# Fitting a helical minibinder to ribosomal protein bS6m

This site on small ribosomal subunit protein bS6m, from Jaculus jaculus, poses a mixed chemical problem. A helix and a neighboring strand present hydrophobic side chains among charged ones and exposed backbone groups. A binder has to cover the greasy parts without leaving polar atoms buried and unpaired.

Target sequence: MPRYELALLLKAMQRPETVAALKRTVEALLDRGAIVRNLESLGERTLPYKISAHSQKHRRAGYFLVDFYAPTTMVDSILDHLSRDTDVVRPTVVKHPLTQEVKECDGIVPVPLQEKLYSTKRSKK

Starting binder, 84 residues: SEFREIARDLLNFLKKIADDPEMMKIARVHLRNFLDFFKKEFAGDPESAREFRNFQYELRELEKNVDDQEKFKKAIKKFEKALQ

Predicted starting complex, target first:
């Protein structure tokens, strides 16, 4: 089960509404079979440009990182669910670097932290 | 092992939310996902599959006590100690 990072921008809200949105986000991950490692708040930030989401323009957002494992087949469903949440300005999922890429160049170009690749026997040394 | 690493991450997250009764529903689903993952993924790592079987009592104690905040916290601490 690959490891991902969700970068979640929530609209600027009071703490109770922010907590509720985070709970919904975690529930959506868990409902799709994810295992959450960590949830971190990076604080409320001014966006480098206004982002339009759900018929509103946002100048500020709460920025959160969620570190999780999930089935590859469920990532699109997670993003689709979060995109429909009106309190979510932007969800972005990035695959953890350790799970990439061996197939692209036969592993010659950056054999990454190879001792940390757990997903398949082909990735083990 | 991969089991121990993910189990420690599970327990650390469960500790963070166990103080909030509203978060206990999340804890229940999270634990179910952990169990389902290792039931399906054990063939890729025989050592993790063995440890999953070895820690079945601790995992069932977490499941049994997910509705009792005090007992759930105790089950978490016992499991952490067993993982050391």
């Amino acid at each position: 089960m690959p490891r991902y990072e969700l970068a979640l921008l929530l609209k600027a809200m009071q703490r109770p509404e922010t907590v509720a949105a985070l709970k919904r986000t975690v529930e959506a991950l868990l409902d799709r079979g994810a295992i959450v490692r960590n949830l971190e708040s990076l604080g409320e930030r001014t966006l480098p440009y206004k982002i339009s989401a759900h018929s509103q323009k946002h100048r500020r957002a709460g920025y959160f990182l969620v570190d999780f494992y999930a089935p590859t087949t469920m990532v699109d469903s997670i993003l689709d669910h979060l995109s429909r949440d009106t309190d979510v300005v932007r969800p972005t999922v990035v695959k953890h670097p350790l799970t990439q890429e061996v197939k692209e160049c036969d592993g010659i170009v950056p054999v990454p932290l190879q001792e940390k690749l757990y997903s398949t026997k082909r990735s083990k040394k | 092992s991969e089991f121990r690493e993910i189990a420690r991450d599970l327990l650390n997250f469960l500790k963070k939310i166990a103080d909030d009764p509203e978060m206990m529903k999340i804890a229940r689903v999270h634990l179910r996902n952990f169990l389902d993952f290792f039931k399906k993924e054990f063939a890729g790592d025989p050592e993790s599959a063995r440890e999953f079987r070895n820690f079945q009592y601790e995992l069932r104690e977490l499941e049994k006590n997910v509705d009792d905040q005090e007992k759930f916290k105790k089950a978490i601490k016992k499991f952490e100690k067993a993982l050391q």

All structures and effects described here are computational predictions, not measurements.

At the start, the binder's first helix lies along target Val36, Arg37 and Tyr69. Its second runs past target Lys23, Glu27 and Leu30 toward Ile35 and Met1. Substitutions always refer to the binder.

## Asp9Asn + Val29Glu + Asn33Arg

Compared with the starting design, this set is predicted to reduce affinity, and it yields no reliable binding mode. Binder Asp9 had a salt bridge to target Arg37, Val29 rested against target Leu30, and Asn33 hydrogen-bonded to the backbone of target Leu30 and Ala34. Losing the charge pair or the short backbone-binding amide could each be costly.

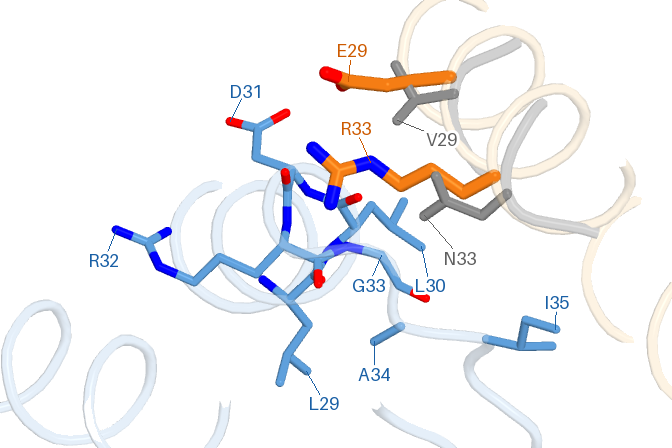
Asn33Arg and Val29Glu overlaid on the earlier pose near target Leu30, Gly33 and Ala34, with old side chains gray, new ones orange and target residues blue. Dashes in these pictures mark polar contacts in a single prediction; the text counts only contacts that most of the models share.

## Glu2Ile + Glu5Trp + Phe13Tyr

The predicted effect is unfavorable for binding, with no dependable placement. Binder Glu2 and Glu5 had little contact with the target, whereas Phe13 lay against target Val36. Tyrosine may push a hydroxyl into a nonpolar spot, though the other substitutions could contribute.

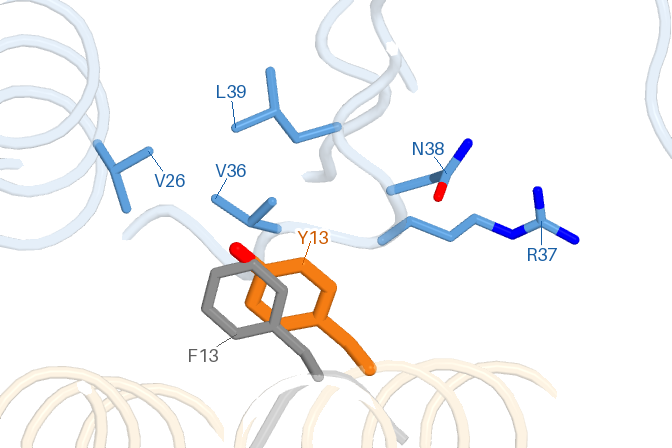
Phe13Tyr beside target Val26, Val36 and Leu39.

## Lys16Leu + Ile26Val + His30Ser

This design outperforms the start in the predictions and becomes the best design so far. Binder Lys16 only grazed target Asn38, while leucine finds a hydrophobic partner in target Leu39. Binder Val26 keeps target Glu27 and Leu30 and trades Lys23 for the target's own Val26. Binder Ser30 retains target Leu30 but gives up histidine's contacts with Ile35 and Val36, including a backbone hydrogen bond.

Elsewhere, binder Asp9 gains a hydrogen bond to target Tyr69, and Asn12 gains one to the backbone of target Arg37. Smaller side chains may let the first helix settle better, but the credit belongs to the set.

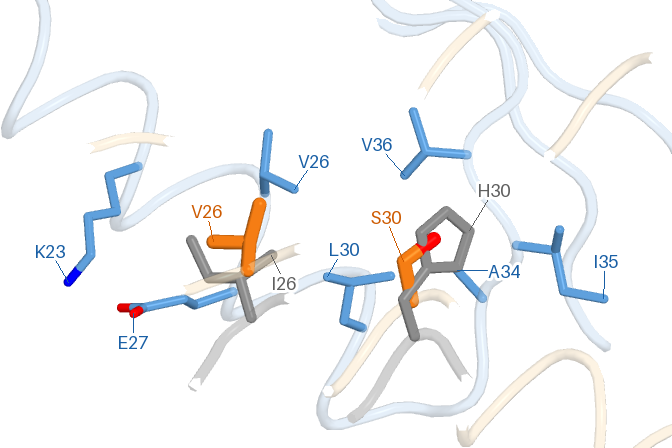
Ile26Val and His30Ser facing target Val26, Glu27, Leu30 and Val36.

## Ile6Thr + Val26Arg

Against the new best, this pair is predicted to reduce affinity, and the docking becomes uncertain. Binder Ile6 covered target Ile35 and Tyr69, and Val26 nestled against target Val26, Glu27 and Leu30. Both hydrophobic contacts are handed to polar residues, and arginine is probably too bulky despite the nearby glutamate.

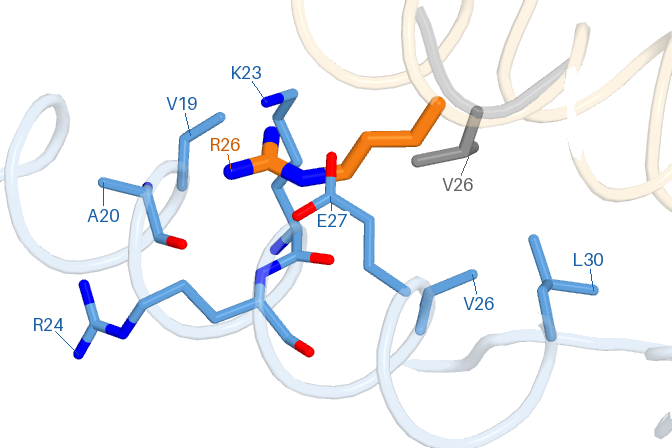
Val26Arg overlaid on the earlier pose by target Lys23, Val26, Glu27 and Leu30.

## Glu2Asn + Leu16Gln + Ser30Phe

The computed effect is strongly unfavorable, and no convincing complex forms. Glutamine replaces the binder leucine that met target Leu39, while phenylalanine may crowd target Leu30 where serine fitted. Binder Glu2 only brushed target Met1, making it the weaker suspect.

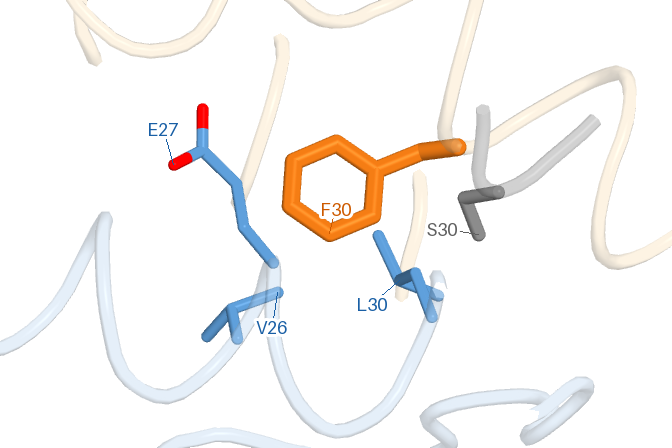
Ser30Phe overlaid on the earlier pose near target Val26, Glu27 and Leu30.

## Asp20Glu + Phe37Met

In the predictions, this pair underperforms the best design so far. Binder position 20 loses a faint contact with target Val19. Met37 reaches target Ile35 as well as Met1, but binder Ile6 loses its hold on Ile35. A flexible methionine may cover this patch less well than a rigid ring.

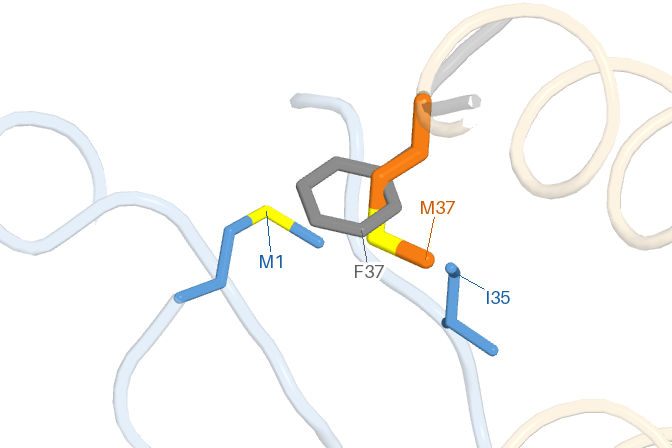
Phe37Met next to target Met1 and Ile35.

## Ile6Asn + Leu16Glu

This pair is predicted to reduce affinity sharply, leaving the binder without a clear position. Binder Ile6 lay against target Ile35 and Tyr69, and Leu16 against target Leu39. An amide and a carboxylate would shed water there with little in return, which probably weakens both ends of the first helix's footprint.

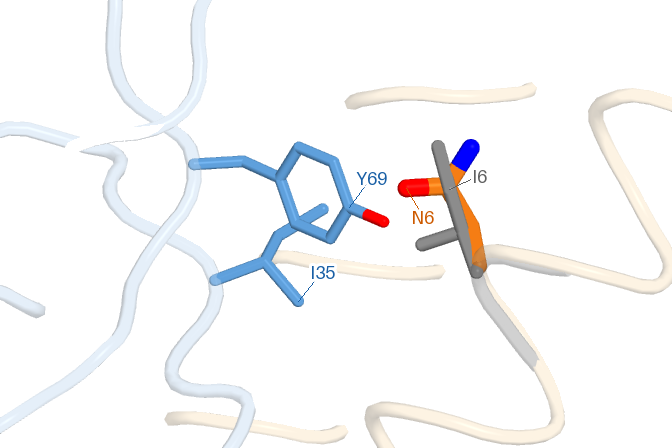
Ile6Asn overlaid on the earlier pose beside target Ile35 and Tyr69.

## Phe13Asp + Ser30Thr

The modelled effect is very unfavorable for binding, with no trustworthy pose. Binder Phe13 covered target Val36 and Arg37. Aspartate might seem a good partner for arginine, but it removes a broad nonpolar surface. Any effect of threonine beside target Leu30 cannot be separated out.

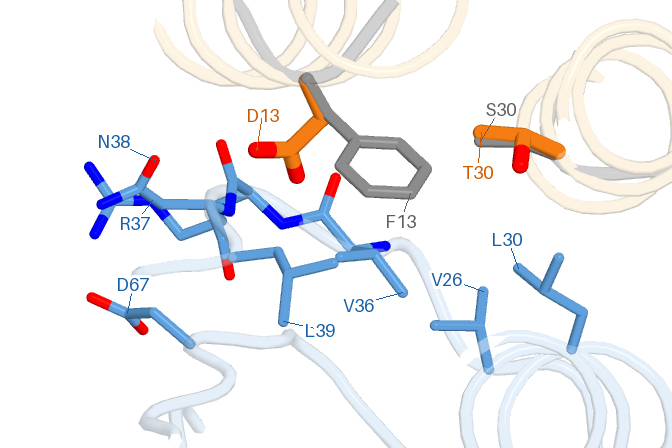
Phe13Asp and Ser30Thr overlaid on the earlier pose near target Leu30, Val36 and Arg37.

## Glu2Val + Phe13Asp + Glu22Gln

This set falls far below the best design so far in predicted binding, again without a settled complex. Binder Glu2 had only glancing contact with target Met1, as did Glu22 with target Val19 and Lys23. Phe13Asp has now fared badly with different companions, which points toward the missing ring.

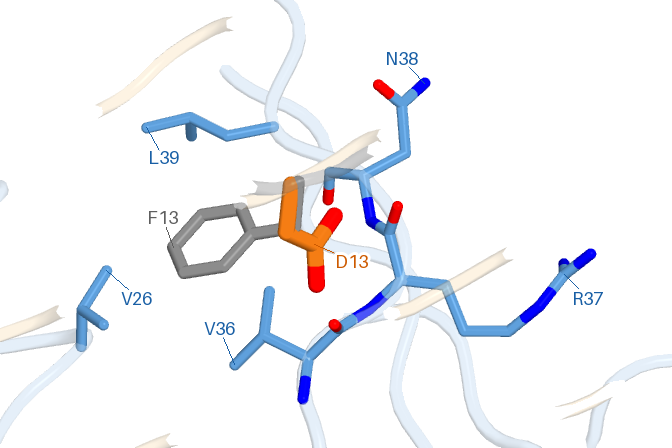
Phe13Asp overlaid on the earlier pose among target Val26, Val36, Arg37 and Leu39.

## Phe13Leu + Leu16Pro + Asp20Ser

Predicted affinity drops steeply, and the binder cannot be placed reliably. Leucine offers target Val36 and Arg37 less surface than phenylalanine did. Proline removes the side chain that met target Leu39 and probably distorts the binder's first helix, so this is no clean test of leucine. Binder Asp20 only skimmed target Val19.

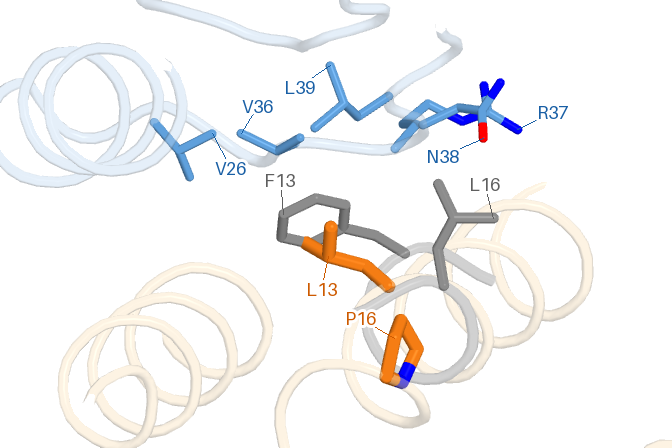
Phe13Leu and Leu16Pro along target Val36, Arg37, Asn38 and Leu39.

## Val29Lys

The predicted effect of this single substitution is strongly favorable, and it is carried forward. Like valine, binder Lys29 lies against target Leu30. Nearby, binder Glu22 gains contact with target Lys23, and Met23 with target Leu22. Lysine's long hydrocarbon stem may cover the leucine while its charge stays in water. Attraction to target Glu27 or Asp31 is conceivable, but no salt bridge appears.

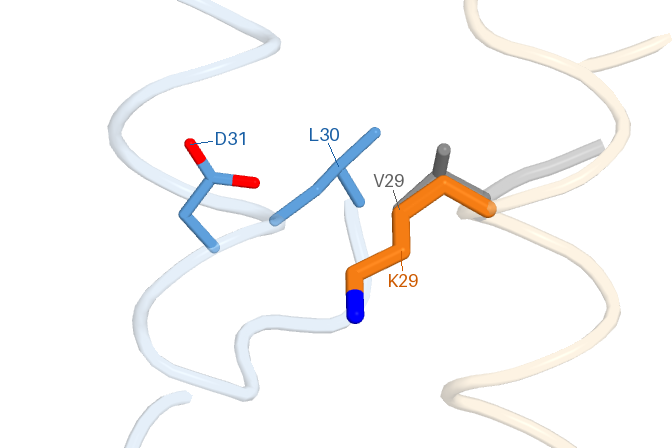
Val29Lys beside target Leu30 and Asp31.

## Asn33Phe + Phe34Tyr + Phe37Glu

This design badly underperforms the Lys29 design in the predictions and has no well-defined binding mode. Phenylalanine cannot make binder Asn33's hydrogen bonds to the backbone of target Leu30 and Ala34. Glutamate also puts a charge where binder Phe37 covered target Met1 and Ile35. Binder Phe34 had only marginal contact with that isoleucine.

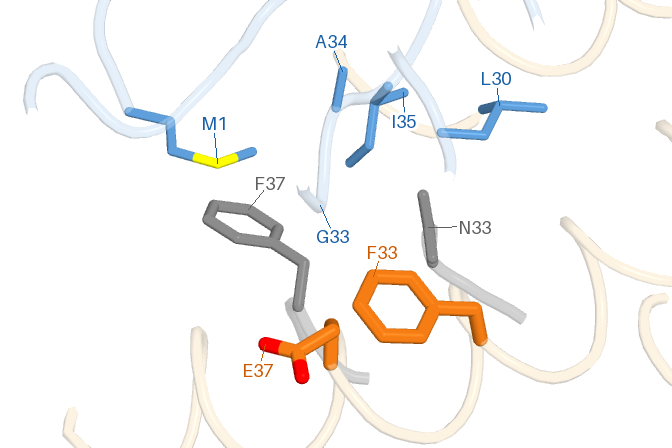
Asn33Phe and Phe37Glu overlaid on the earlier pose near target Met1, Gly33, Ala34 and Ile35.

## Glu5Gly + Asn12Leu + Phe34His

This set is predicted to reduce affinity greatly. Binder His34 engages target Ile35 more than phenylalanine did, but Leu12 loses the hydrogen bond to target Arg37's backbone, and Gly5 leaves target Tyr69. Other binder contacts go too: Ile6 with target Ile35, Asp9's hydrogen bond to target Tyr69, and Phe13 with target Val26. The first helix seems to loosen, perhaps through the lost amide or glycine's flexibility.

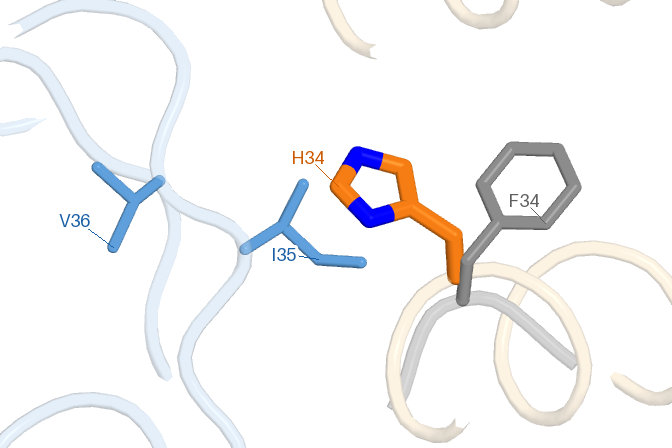
Phe34His near target Ile35 and Val36.

## Ala18Glu + Val26Ile + Lys29Met

The predicted effect is about neutral, so the best design so far stands. Binder Glu18 stays clear of the target, Ile26 adds target Lys23, and Met29 touches target Asp31 as well as Leu30. Binder Glu22 swaps close contacts for a salt bridge to target Lys23, while Phe13 loses target Val26. Unless the effects cancel, position 29 may need length more than charge.

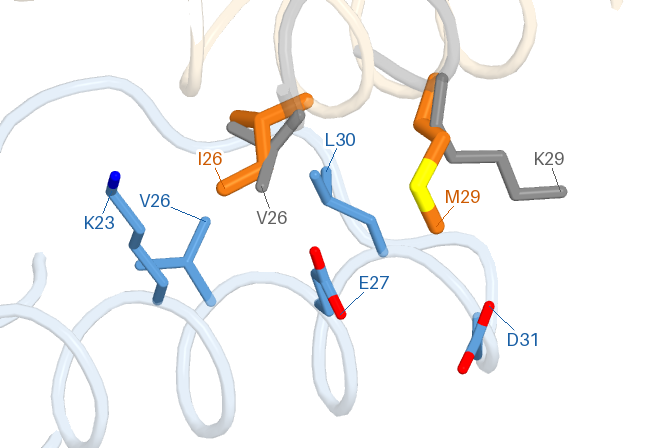
Val26Ile and Lys29Met against target Lys23, Val26, Leu30 and Asp31.

## Ile6Leu + Phe13His + Lys25Glu

In computed binding, this set trails the best design so far by a wide margin, with no credible pose. Histidine is smaller and more polar than binder Phe13, which by now spans target Val26, Val36 and Arg37. The set also reshapes the contact with target Ile35 and Tyr69 and reverses a charge beside target Lys23, so the cause is ambiguous.

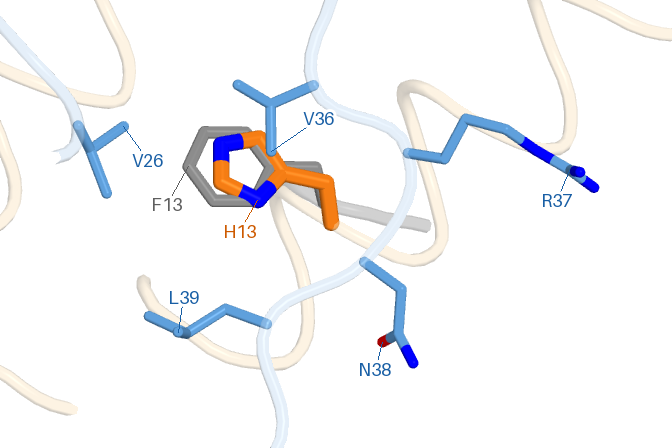
Phe13His among target Val26, Val36, Arg37 and Leu39.

## Glu5Gln + Val66Ala

This pair is predicted to enhance affinity and is kept. Binder Glu5 grazed target Tyr69, whereas glutamine makes no lasting contact. Position 66, in a binder loop, touches the target neither before nor after, and binder Glu22 loses contact with target Lys23. The contacts do not explain the gain.

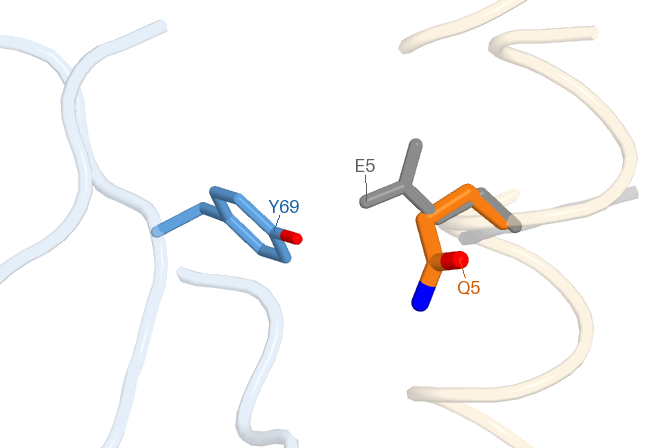
Glu5Gln near target Tyr69.

## Leu16Ile + Ala27Gly + Glu61Leu

The modelled effect is favorable for binding, and this becomes the best design so far. Binder Leu16 touched target Asn38 and Leu39. Isoleucine keeps Asn38, while binder Phe13 extends to target Leu39. Branching closer to the backbone may leave room for the ring. Binder positions 27 and 61 make no steady target contact, though indirect effects remain possible.

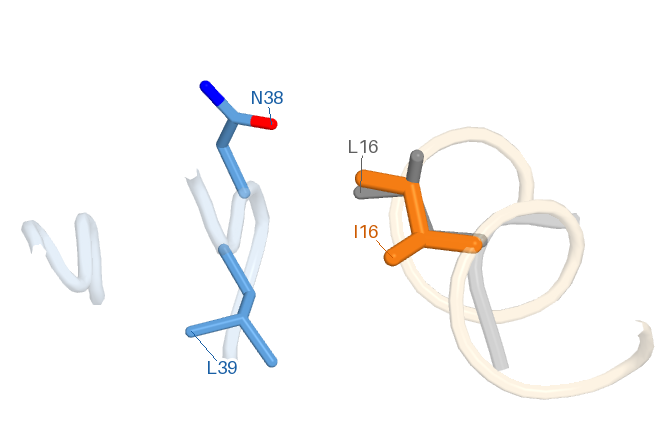
Leu16Ile beside target Asn38 and Leu39.

## Met23Gln + Ser30Ala + Phe34Glu

This design is predicted to underperform the best design so far severely, and its placement is unresolved. Binder Met23 lay among target Val19, Leu22 and Lys23, a largely nonpolar setting that probably suits glutamine poorly. Binder Ser30 and Phe34 hardly met the target, but a charge replacing Phe34 could disturb the binder's own core.

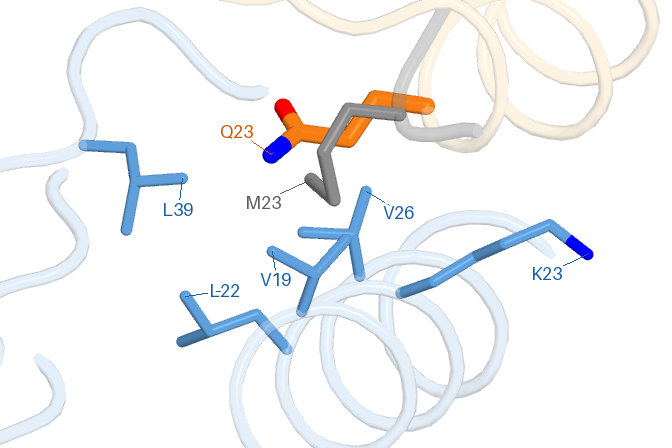
Met23Gln overlaid on the earlier pose by target Val19, Leu22 and Lys23.

## Ile16Lys

Restoring the original lysine is predicted to reduce affinity sharply. Isoleucine sat firmly against target Asn38, while lysine only brushes it, and the binder shifts. Binder Asn12 loses its hydrogen bond to target Arg37's backbone, and Phe13 leaves target Val26 and Leu39. New contacts with target Met1, Asn38 and Leu39 from other binder residues do not compensate. This isolated change suggests that a compact hydrophobic residue here holds the first helix in register.

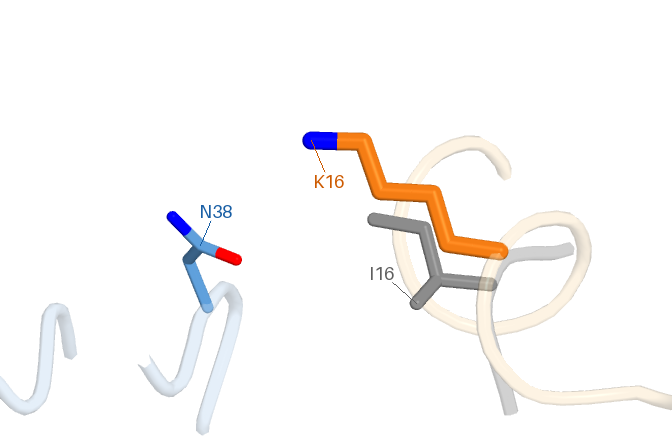
Ile16Lys near target Asn38, with the old binder overlaid on the new pose.

## The resulting design

The best design overall carries Glu5Gln + Lys16Ile + Ile26Val + Ala27Gly + Val29Lys + His30Ser + Glu61Leu + Val66Ala. It is predicted to bind far better than the start, with a confidently modelled interface.

Final sequence: SEFRQIARDLLNFLKIIADDPEMMKVGRKSLRNFLDFFKKEFAGDPESAREFRNFQYELRLLEKNADDQEKFKKAIKKFEKALQ

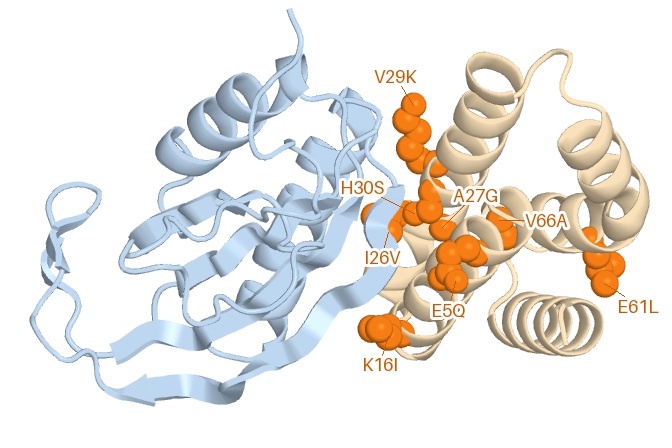
The final complex, with the target pale blue, the binder pale orange and side chains that differ from the start as orange spheres.

## What this target wants from a binder

The predictions favor a hydrophobic center, with binder Phe13 spanning target Val26, Val36, Arg37 and Leu39, and isoleucine or leucine beside it at position 16. On the second helix they favor Met23 against target Val19 and Leu22, valine or isoleucine at 26, and a long side chain, lysine or perhaps methionine, at 29 over target Leu30. Ser30 accompanies the better designs. Binder Ile6 and Phe37 cover the patch around target Ile35.

The favored polar residues have specific partners. Binder Asp9 pairs with target Arg37 and Tyr69, and Asp20 with target Arg15, while binder Asn12 and Asn33 hydrogen-bond to target backbone.

The predictions argue against polar or charged replacements at binder positions 6, 13, 16, 23, 26 and 37, against hydrophobic replacements for Asn12 and Asn33, and against proline in the first helix. Only Val29Lys and Ile16Lys were tested alone, so the other preferences are inferences from grouped substitutions.